Client: The target is the ATP-dependent Clp protease adapter protein ClpS from Alcaligenaceae: MSTNTTIDKEKLKAELTVDMVPPPLYQVIMLNDDFTTMDFVVDVLMHVFRKSADEAERIMLTIHYQGRAVCGIYPKDIAATRIHQVHQLAQQAQHPLKCIMEPVPA

The starting nanobody, numbered sequentially along its chain, is: QVQLQESGGGLVQPGGSLRLSCAASGSSISSLYTGWYRQVPGKERELVATISSSGRTSFADSARGRFTISRGNAKNTVYLQMNNLKPEDTAVYYCWSARSVLGGPDTWGQGTQVTVSS

In silico complex, binder last:
């Protein structure tokens, strides 16, 4: 049996299937703390996550009451960029505000 | 400790107006995140309007365009002006405040009844 003329069709299908799968999405989650101001949180939600003022208010109150809230859903690289932007703004304002990312559940 | 006292509720005809007041004591409202929630019996409290410590206002969809929120720092009081009232605005209205930091505690008033009926 010649191995040079036989292509592993199951491996090829697996590679094509992986290539055709949309990239996994991540939710960016903002976490509560006792020092960051509510106004700063609303400003970040509007500027970094492009929320309207009313939507940013609702997300901020969700963090306040529930301890965390989803700020947006993105491919991994974009999610990481949004988190970095939040942490840069927070550091400049001397706030301990943190975001994390988690895979969107299947 | 912050304490909140609502006033200004009452019976009003559809299309009418009311102004609710929330007098705060124990802290300046300029350092607080304040607002109004309302509750119909058997339902959860729902947000109506907020005013941030910096003066930014926000409204629920049901209130936008008909209600305004303001504060009088000299009287340490938050106001909700409600115009063009509808029967579905009938509820107990609660003044609410939080410290202006994300994890700060909440305070609630005792509530004032608003009834919109012909």
């Amino acid at each position: 049996m010649s191995t040079n003329t036989t292509i592993d069709k199951e491996k090829l299908k697996a590679e094509l299937t992986v290539d055709m799968v949309p990239p996994p999405l991540y939710q960016v989650i903002m976490l509560n703390d006792d020092f960051t101001t509510m106004d700063f949180v609303v400003d970040v939600l509007m500027h970094v996550f492009r929320k309207s003022a009313d939507e940013a208010e609702r997300i901020m109150l969700t963090i306040h009451y529930q301890g965390r809230a989803v700020c947006g859903i993105y491919p991994k690289d974009i999610a990481a960029t949004r988190i970095h932007q939040v942490h840069q703004l927070a550091q400049q304002a001397q706030h301990p505000l943190k975001c994390i990312m988690e895979p969107v559940p299947a | 400790q912050v304490q909140l006292q609502e006033s200004g509720g009452g019976l009003v005809q559809p299309g009418g107006s009311l102004r609710l007041s929330c007098a705060a004591s124990g802290s300046s409202i300029s350092s607080l995140y304040t607002g109004w929630y309302r509750q119909v019996p058997g339902k959860e409290r729902e947000l109506v309007a907020t005013i941030s410590s910096s003066g930014r206002t926000s409204f629920a969809d049901s209130a936008r365009g008909r209600f305004t929120i303001s504060r009088g720092n000299a009287k340490n009081t938050v106001y909700l002006q409600m115009n063009n009232l509808k029967p579905e605005d009938t509820a107990v209205y609660y003044c609410w405040s939080a410290r202006s930091v994300l994890g700060g505690p909440d305070t609630w008033g005792q509530g004032t009844q608003v009834t919109v009926s012909s």

Consultant: All the structures and effects we discuss are computational predictions, assessed at the binding interface, rather than measurements.

Client: The first round puts leucine in place of Gly104, a CDR3 residue that only grazes the target's His64. Is this variant predicted to lose affinity?

Consultant: Yes, predicted affinity is lost. Leucine gets no better hold on His64. The binder's Ala98 gains contact with the target's Met38, but its Ser52, Ser54 and Gly103 lose hydrogen bonds. Glycine may allow a loop shape that leucine disturbs. The starting design remains our template, the best so far.

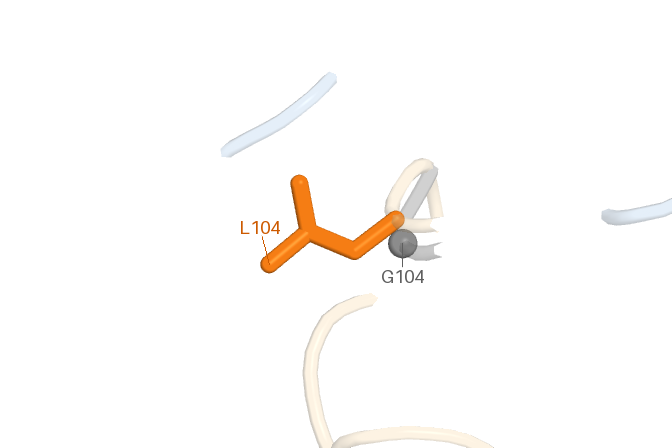
Leucine in place of Gly104, with the old side chain gray, the new one orange and target residues blue, though none is close enough to appear here. Only one of the repeated predictions is pictured each time, with dashes for its possible hydrogen bonds; the text counts only contacts that most of the models share.

Client: In CDR2, Ser52 hydrogen-bonds to the target's Asp39. How would you classify predicted binding with aspartate in place of Ser52: increased, decreased or unchanged?

Consultant: Decreased, so serine stays. The new carboxylate sits against Asp39, where the two negative charges probably repel. The binder's Ser54 also loses its hydrogen bond to Asp39, and Arg56 its salt bridge.

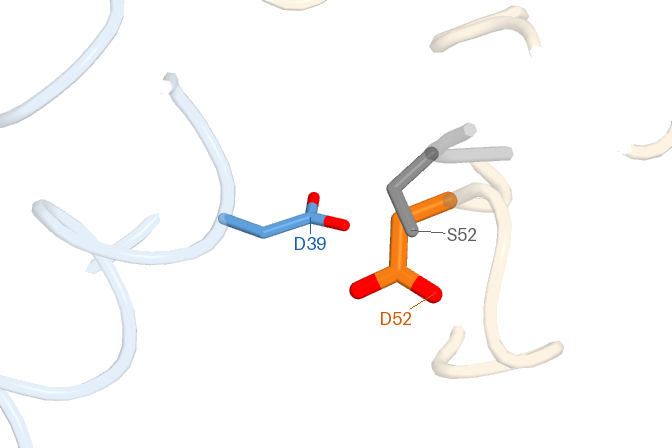
Aspartate in place of Ser52, with the target's Asp39.

Client: Asp106 in CDR3 lies against the target's His64 and Tyr65 and hydrogen-bonds to both. Suppose I say leucine in place of Asp106 would impair recognition. True?

Consultant: True, predicted recognition is severely impaired, and we keep aspartate. Leucine still touches both rings but cannot hydrogen-bond through its side chain, and the binder's Trp96 loses its bond to Tyr65 too. This end of the target's helix seems to need a polar partner.

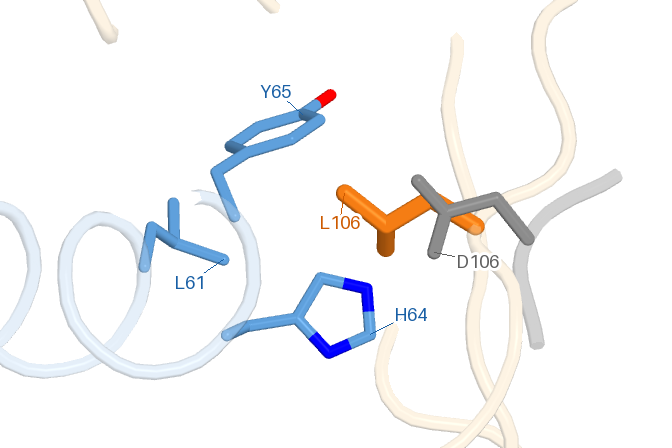
Leucine in place of Asp106, with the target's Leu61, His64 and Tyr65.

Client: Back to Ser52 and its hydrogen bond with the target's Asp39. If we put lysine in place of Ser52, do we lose affinity?

Consultant: Yes, predicted affinity falls, and the template stands. Lysine touches Asp39 without forming a salt bridge, while the binder's Ser54 and Arg56 again lose their bonds to it. Since both charges do poorly, I infer that this spot suits a small, neutral residue that leaves its neighbours undisturbed.

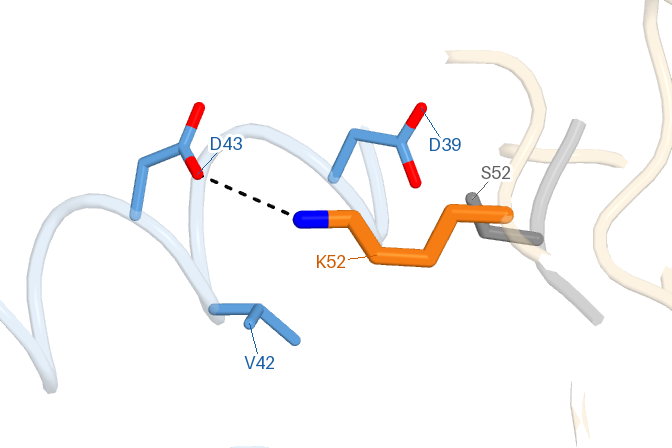
Lysine in place of Ser52, with the target's Asp39, Val42 and Asp43.

Client: Trp96 in CDR3 rests on the target's Leu61 and hydrogen-bonds to its Tyr65. Does the variant with tyrosine in place of Trp96 lose affinity?

Consultant: Yes, the prediction is for weaker binding, so tryptophan stays. Tyrosine makes only glancing contact with either residue. The larger indole apparently has the shape to cover Leu61 while offering its NH to Tyr65.

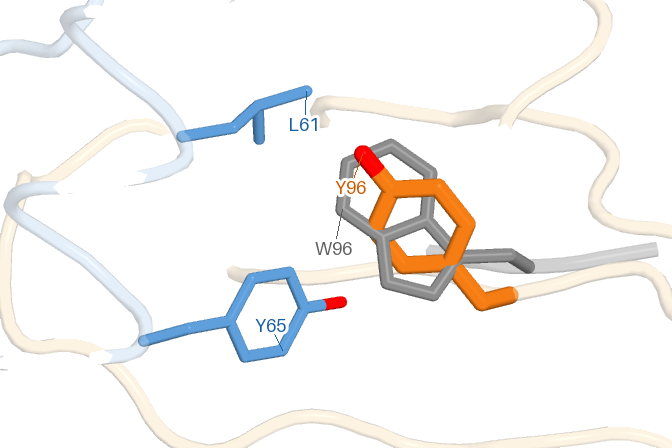
Tyrosine in place of Trp96, with the target's Leu61 and Tyr65.

Client: Tyr33 in CDR1 contacts the target's Met38, Glu57 and Met60, with a hydrogen bond to Glu57. How do you classify binding with leucine in place of Tyr33?

Consultant: Increased, by prediction, and this becomes the template. Leucine keeps only the Met38 contact, and the binder's Ser52 and Ser53 lose their hydrogen bonds to the target's Asp39. Those losses don't explain a gain. Possibly a smaller hydrophobic side chain fits beside methionine more comfortably than a ring.

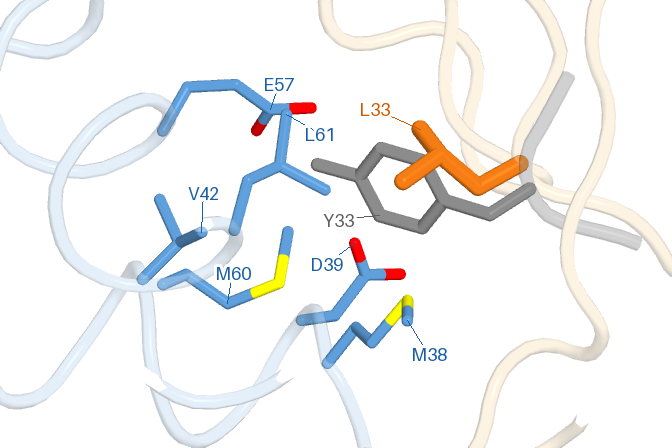
Leucine in place of Tyr33, with the target's Met38, Asp39, Val42, Glu57, Met60 and Leu61.

Client: In this template, Val101 of CDR3 leans on the target's Phe35. Would it be true that isoleucine in place of Val101 impairs recognition?

Consultant: Not true; predicted recognition stays about steady. Isoleucine reaches the target's Asp34 and Thr37 as well as Phe35, to no clear benefit. Its similar branching probably lets it do the same job. We carry on with valine.

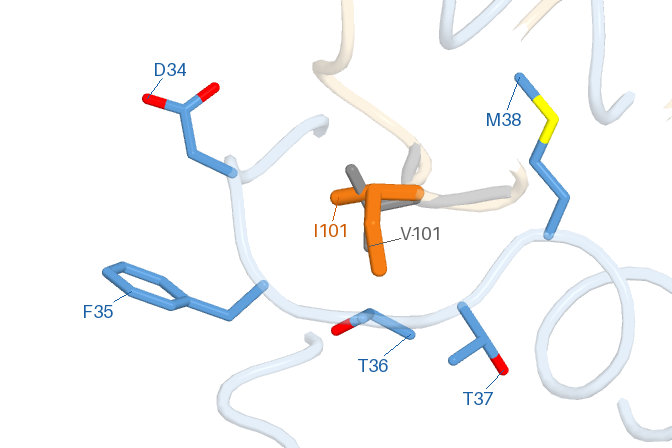
Isoleucine in place of Val101, with the target's Asp34 through Met38.

Client: Gly103 in CDR3 uses its backbone to hydrogen-bond with the target's Asn32 and Asp33. If we put asparagine in place of Gly103, do we lose affinity?

Consultant: No, we are predicted to gain it, and asparagine joins the template. The backbone bond to Asp33 survives, while the new side chain nestles against Asn32 and hydrogen-bonds to it and to the target's Asp34. A short amide, both donor and acceptor, seems well matched to this polar loop.

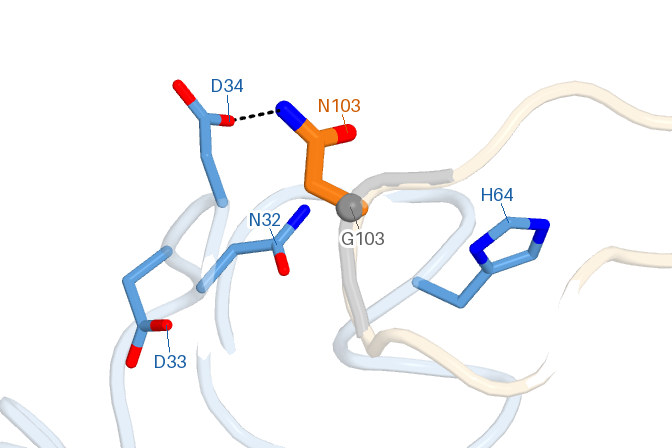
Asparagine in place of Gly103, with the target's Asn32, Asp33, Asp34 and His64.

Client: Next door, Leu102 sits among the target's Asn32, Val41, Met60 and Ile63, with backbone hydrogen bonds to Thr36 and His64. Does the variant with serine in place of Leu102 lose affinity?

Consultant: Yes, predicted affinity drops sharply, and leucine stays. The variant cannot be placed on the target reliably, so I can't describe its contacts. Leucine likely anchors the loop in a largely hydrophobic pocket that serine is too small and polar to fill.

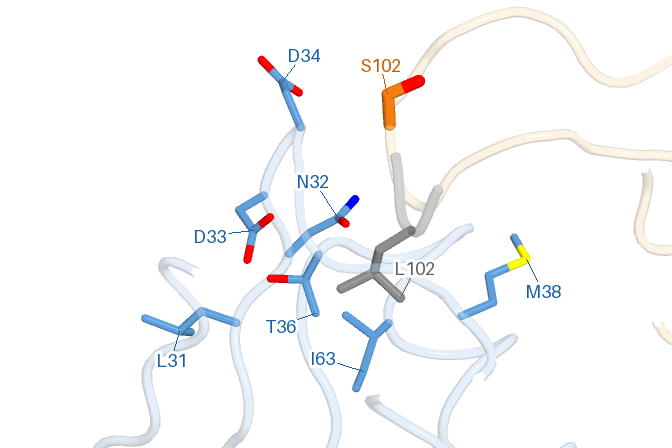
Serine in place of Leu102, laid onto the earlier design's pose, with target residues including Asn32, Thr36 and Ile63.

Client: Ser58 in CDR2 hydrogen-bonds to the target's Asp54 and touches its Glu57. Is binding increased, decreased or unchanged with alanine in place of Ser58?

Consultant: Essentially unchanged in the prediction, so the template keeps serine. Alanine retains the Glu57 contact and gives up the hydrogen bond, which suggests that the hydroxyl contributes little.

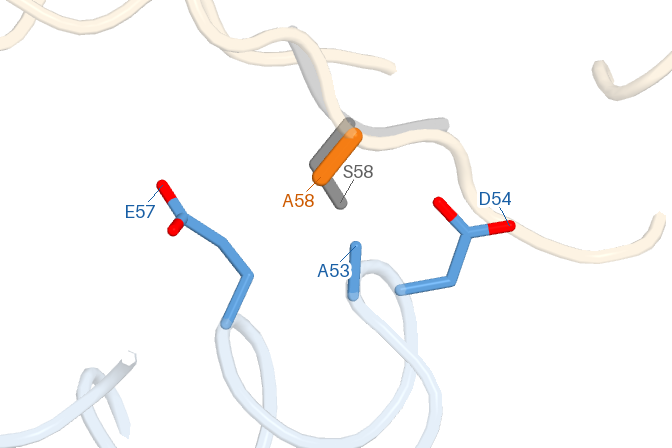
Alanine in place of Ser58, with the target's Ala53, Asp54 and Glu57.

Client: Arg99 in CDR3 just brushes the target's Met38. Say I claim that leucine in place of Arg99 would impair recognition. True?

Consultant: Not true; modelled recognition holds about level. Leucine is just as marginal to Met38, so this side chain probably matters little. Elsewhere, the binder's Arg56 swaps a salt bridge from the target's Asp43 to Glu57, and Asn103 adds a backbone bond to the target's Asn32. We retain arginine.

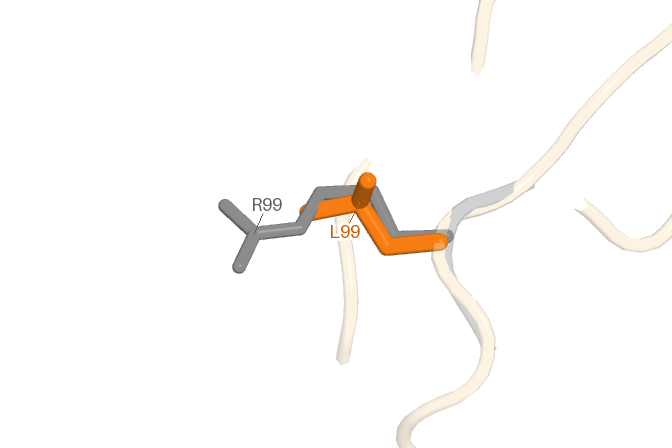
Leucine in place of Arg99, with no target residue near enough to be drawn.

Client: Our Asn103 hydrogen-bonds to the target's Asn32, Asp33 and Asp34. If we put arginine in place of Asn103, do we lose affinity?

Consultant: Yes, computed affinity falls, and asparagine stays. Arginine touches all three, bonds through its backbone to Asn32 and Asp33, and forms a salt bridge with Asp34. However, the amide's hydrogen bonds are gone. Their close fit may be worth more than a charge on a long, flexible chain.

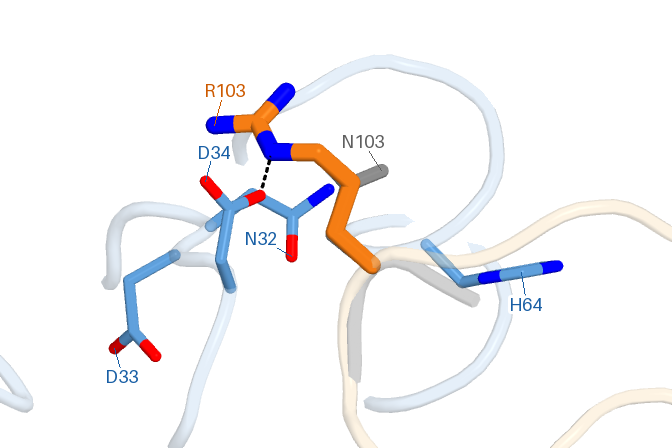
Arginine in place of Asn103, with the target's Asn32, Asp33, Asp34 and His64.

Client: Phe59 in CDR2 makes a backbone hydrogen bond to the target's Asp54. Does the variant with tyrosine in place of Phe59 lose affinity?

Consultant: No, predicted affinity is roughly preserved. Tyrosine makes the same backbone bond, and its hydroxyl finds no target partner, which probably explains the indifference. The binder's Arg56 and Asn103 adjust as they did with leucine at 99. The template is unchanged.

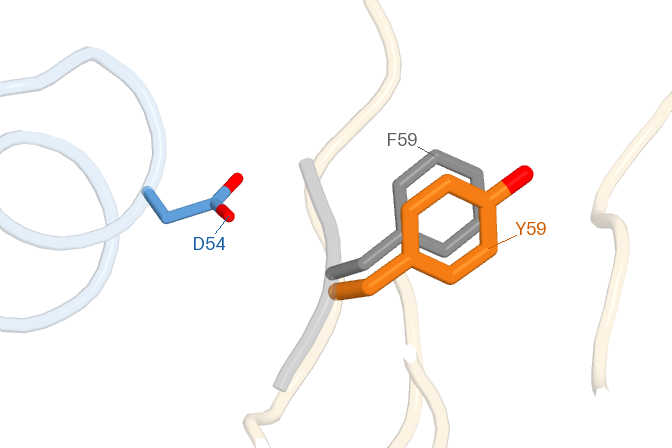
Tyrosine in place of Phe59, with the target's Asp54.

Client: Our Leu33 contacts only the target's Met38. How would you classify binding with phenylalanine in place of Leu33?

Consultant: Decreased, according to the prediction, so leucine stays. The ring reaches the target's Glu57 and Met60 as well, and the binder's Ser52, Ser53 and Ser54 all hydrogen-bond to the target's Asp39. The contacts don't account for the decline, but both aromatic residues now trail leucine, hinting that a ring is too bulky here.

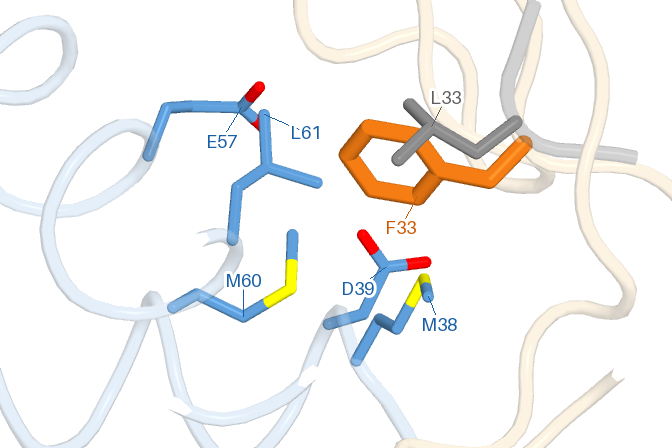
Phenylalanine in place of Leu33, with the target's Met38, Asp39, Glu57, Met60 and Leu61.

Client: Return to Ser58, bonded to the target's Asp54 and touching its Glu57. Glutamate in place of Ser58 would impair recognition: true?

Consultant: True, and the predicted damage is large, so we keep serine. Glutamate presses on the target's Ala53 and Glu57, bringing like charges together. The binder's Phe59 loses its bond to Asp54, and framework Leu47 loses contact with the target's Leu61. Since alanine is tolerated, added bulk and negative charge are likelier causes than the missing hydroxyl.

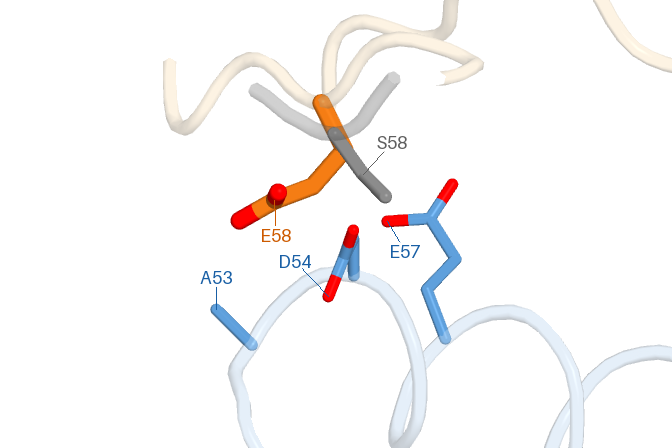
Glutamate in place of Ser58, with the target's Ala53, Asp54 and Glu57.

Client: Ser100 in CDR3 shares a backbone hydrogen bond with the target's Met38. If we put glutamate in place of Ser100, do we lose affinity?

Consultant: No, predicted affinity rises, and this is the new template. The backbone bond persists, although glutamate lies near the target's like-charged Asp39. The binder's Asn103 gains a backbone bond to the target's Asn32, but that also appears in variants that don't improve. The contacts leave this gain unexplained.

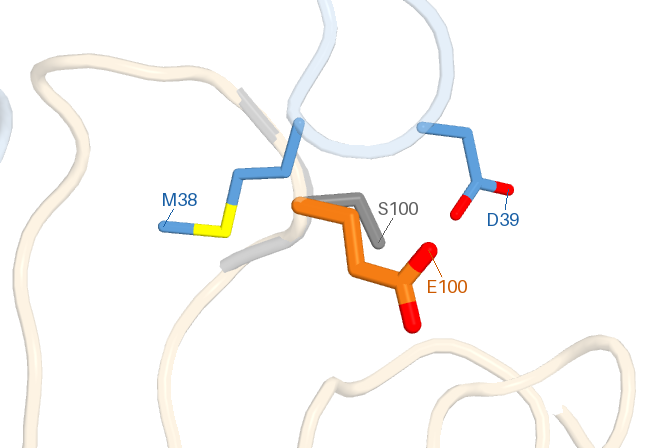
Glutamate in place of Ser100, with the target's Met38 and Asp39.

Client: Val101 now rests against the target's Asp34 and Phe35. Does the variant with leucine in place of Val101 lose affinity?

Consultant: Yes, it is predicted to bind less well, so valine stays. Leucine skims the target's Asp34 through Met38 and His64 without settling on any, and the binder's Asn103 loses its backbone bond to the target's Asp33. Valine and isoleucine both branch next to the backbone, which may help hold this loop in shape.

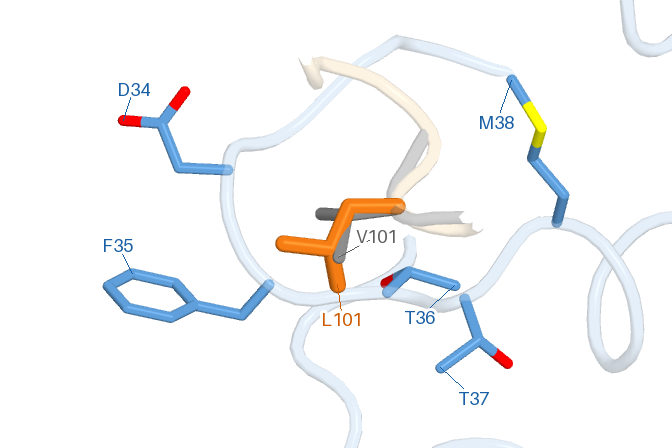
Leucine in place of Val101, with the target's Asp34 through Met38.

Client: Which design comes out best overall?

Consultant: The one combining leucine in place of Tyr33, asparagine in place of Gly103 and glutamate in place of Ser100. Its predicted binding is far better than the starting design's, and its interface is modelled with confidence. Its sequence is: QVQLQESGGGLVQPGGSLRLSCAASGSSISSLLTGWYRQVPGKERELVATISSSGRTSFADSARGRFTISRGNAKNTVYLQMNNLKPEDTAVYYCWSAREVLNGPDTWGQGTQVTVSS

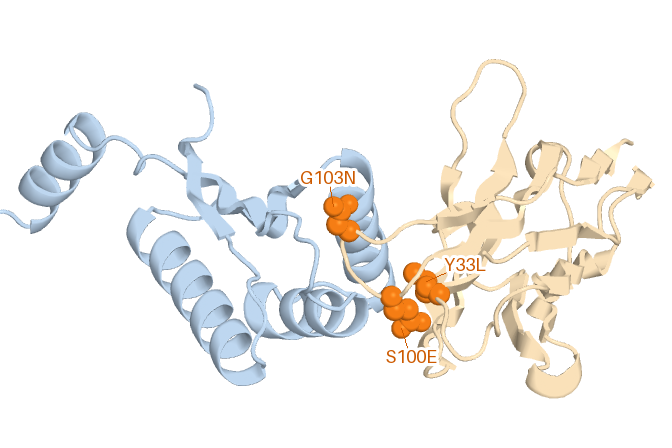
The final complex, with the target pale blue, the binder pale orange and the side chains that differ from the start as orange spheres.

Client: What does this target want from a binder?

Consultant: The predictions favor a CDR3 anchored by hydrophobic Leu102 among the target's Val41, Met60 and Ile63. Around that anchor, they favor valine or isoleucine at binder position 101, a short amide at 103 for the target's Asn32 and Asp34, and glycine at 104. Glutamate is preferred to serine at 100, for unclear reasons. The target's Leu61, His64 and Tyr65 are best served by the binder's large Trp96 and hydrogen-bonding Asp106.

Outside CDR3, they favor leucine at binder position 33 against the target's Met38, and small, neutral residues at 52 and 58. The binder's Arg56 and Arg64 form salt bridges to the acidic helix surfaces, though neither is varied here, and positions 59 and 99 tolerate the changes tried.

They argue against serine at binder position 102, tyrosine at 96, leucine at 101, 104 or 106, and arginine at 103. They also disfavor rings at 33, either charge at 52 and glutamate at 58. Extra contacts alone are no assurance of better predicted binding.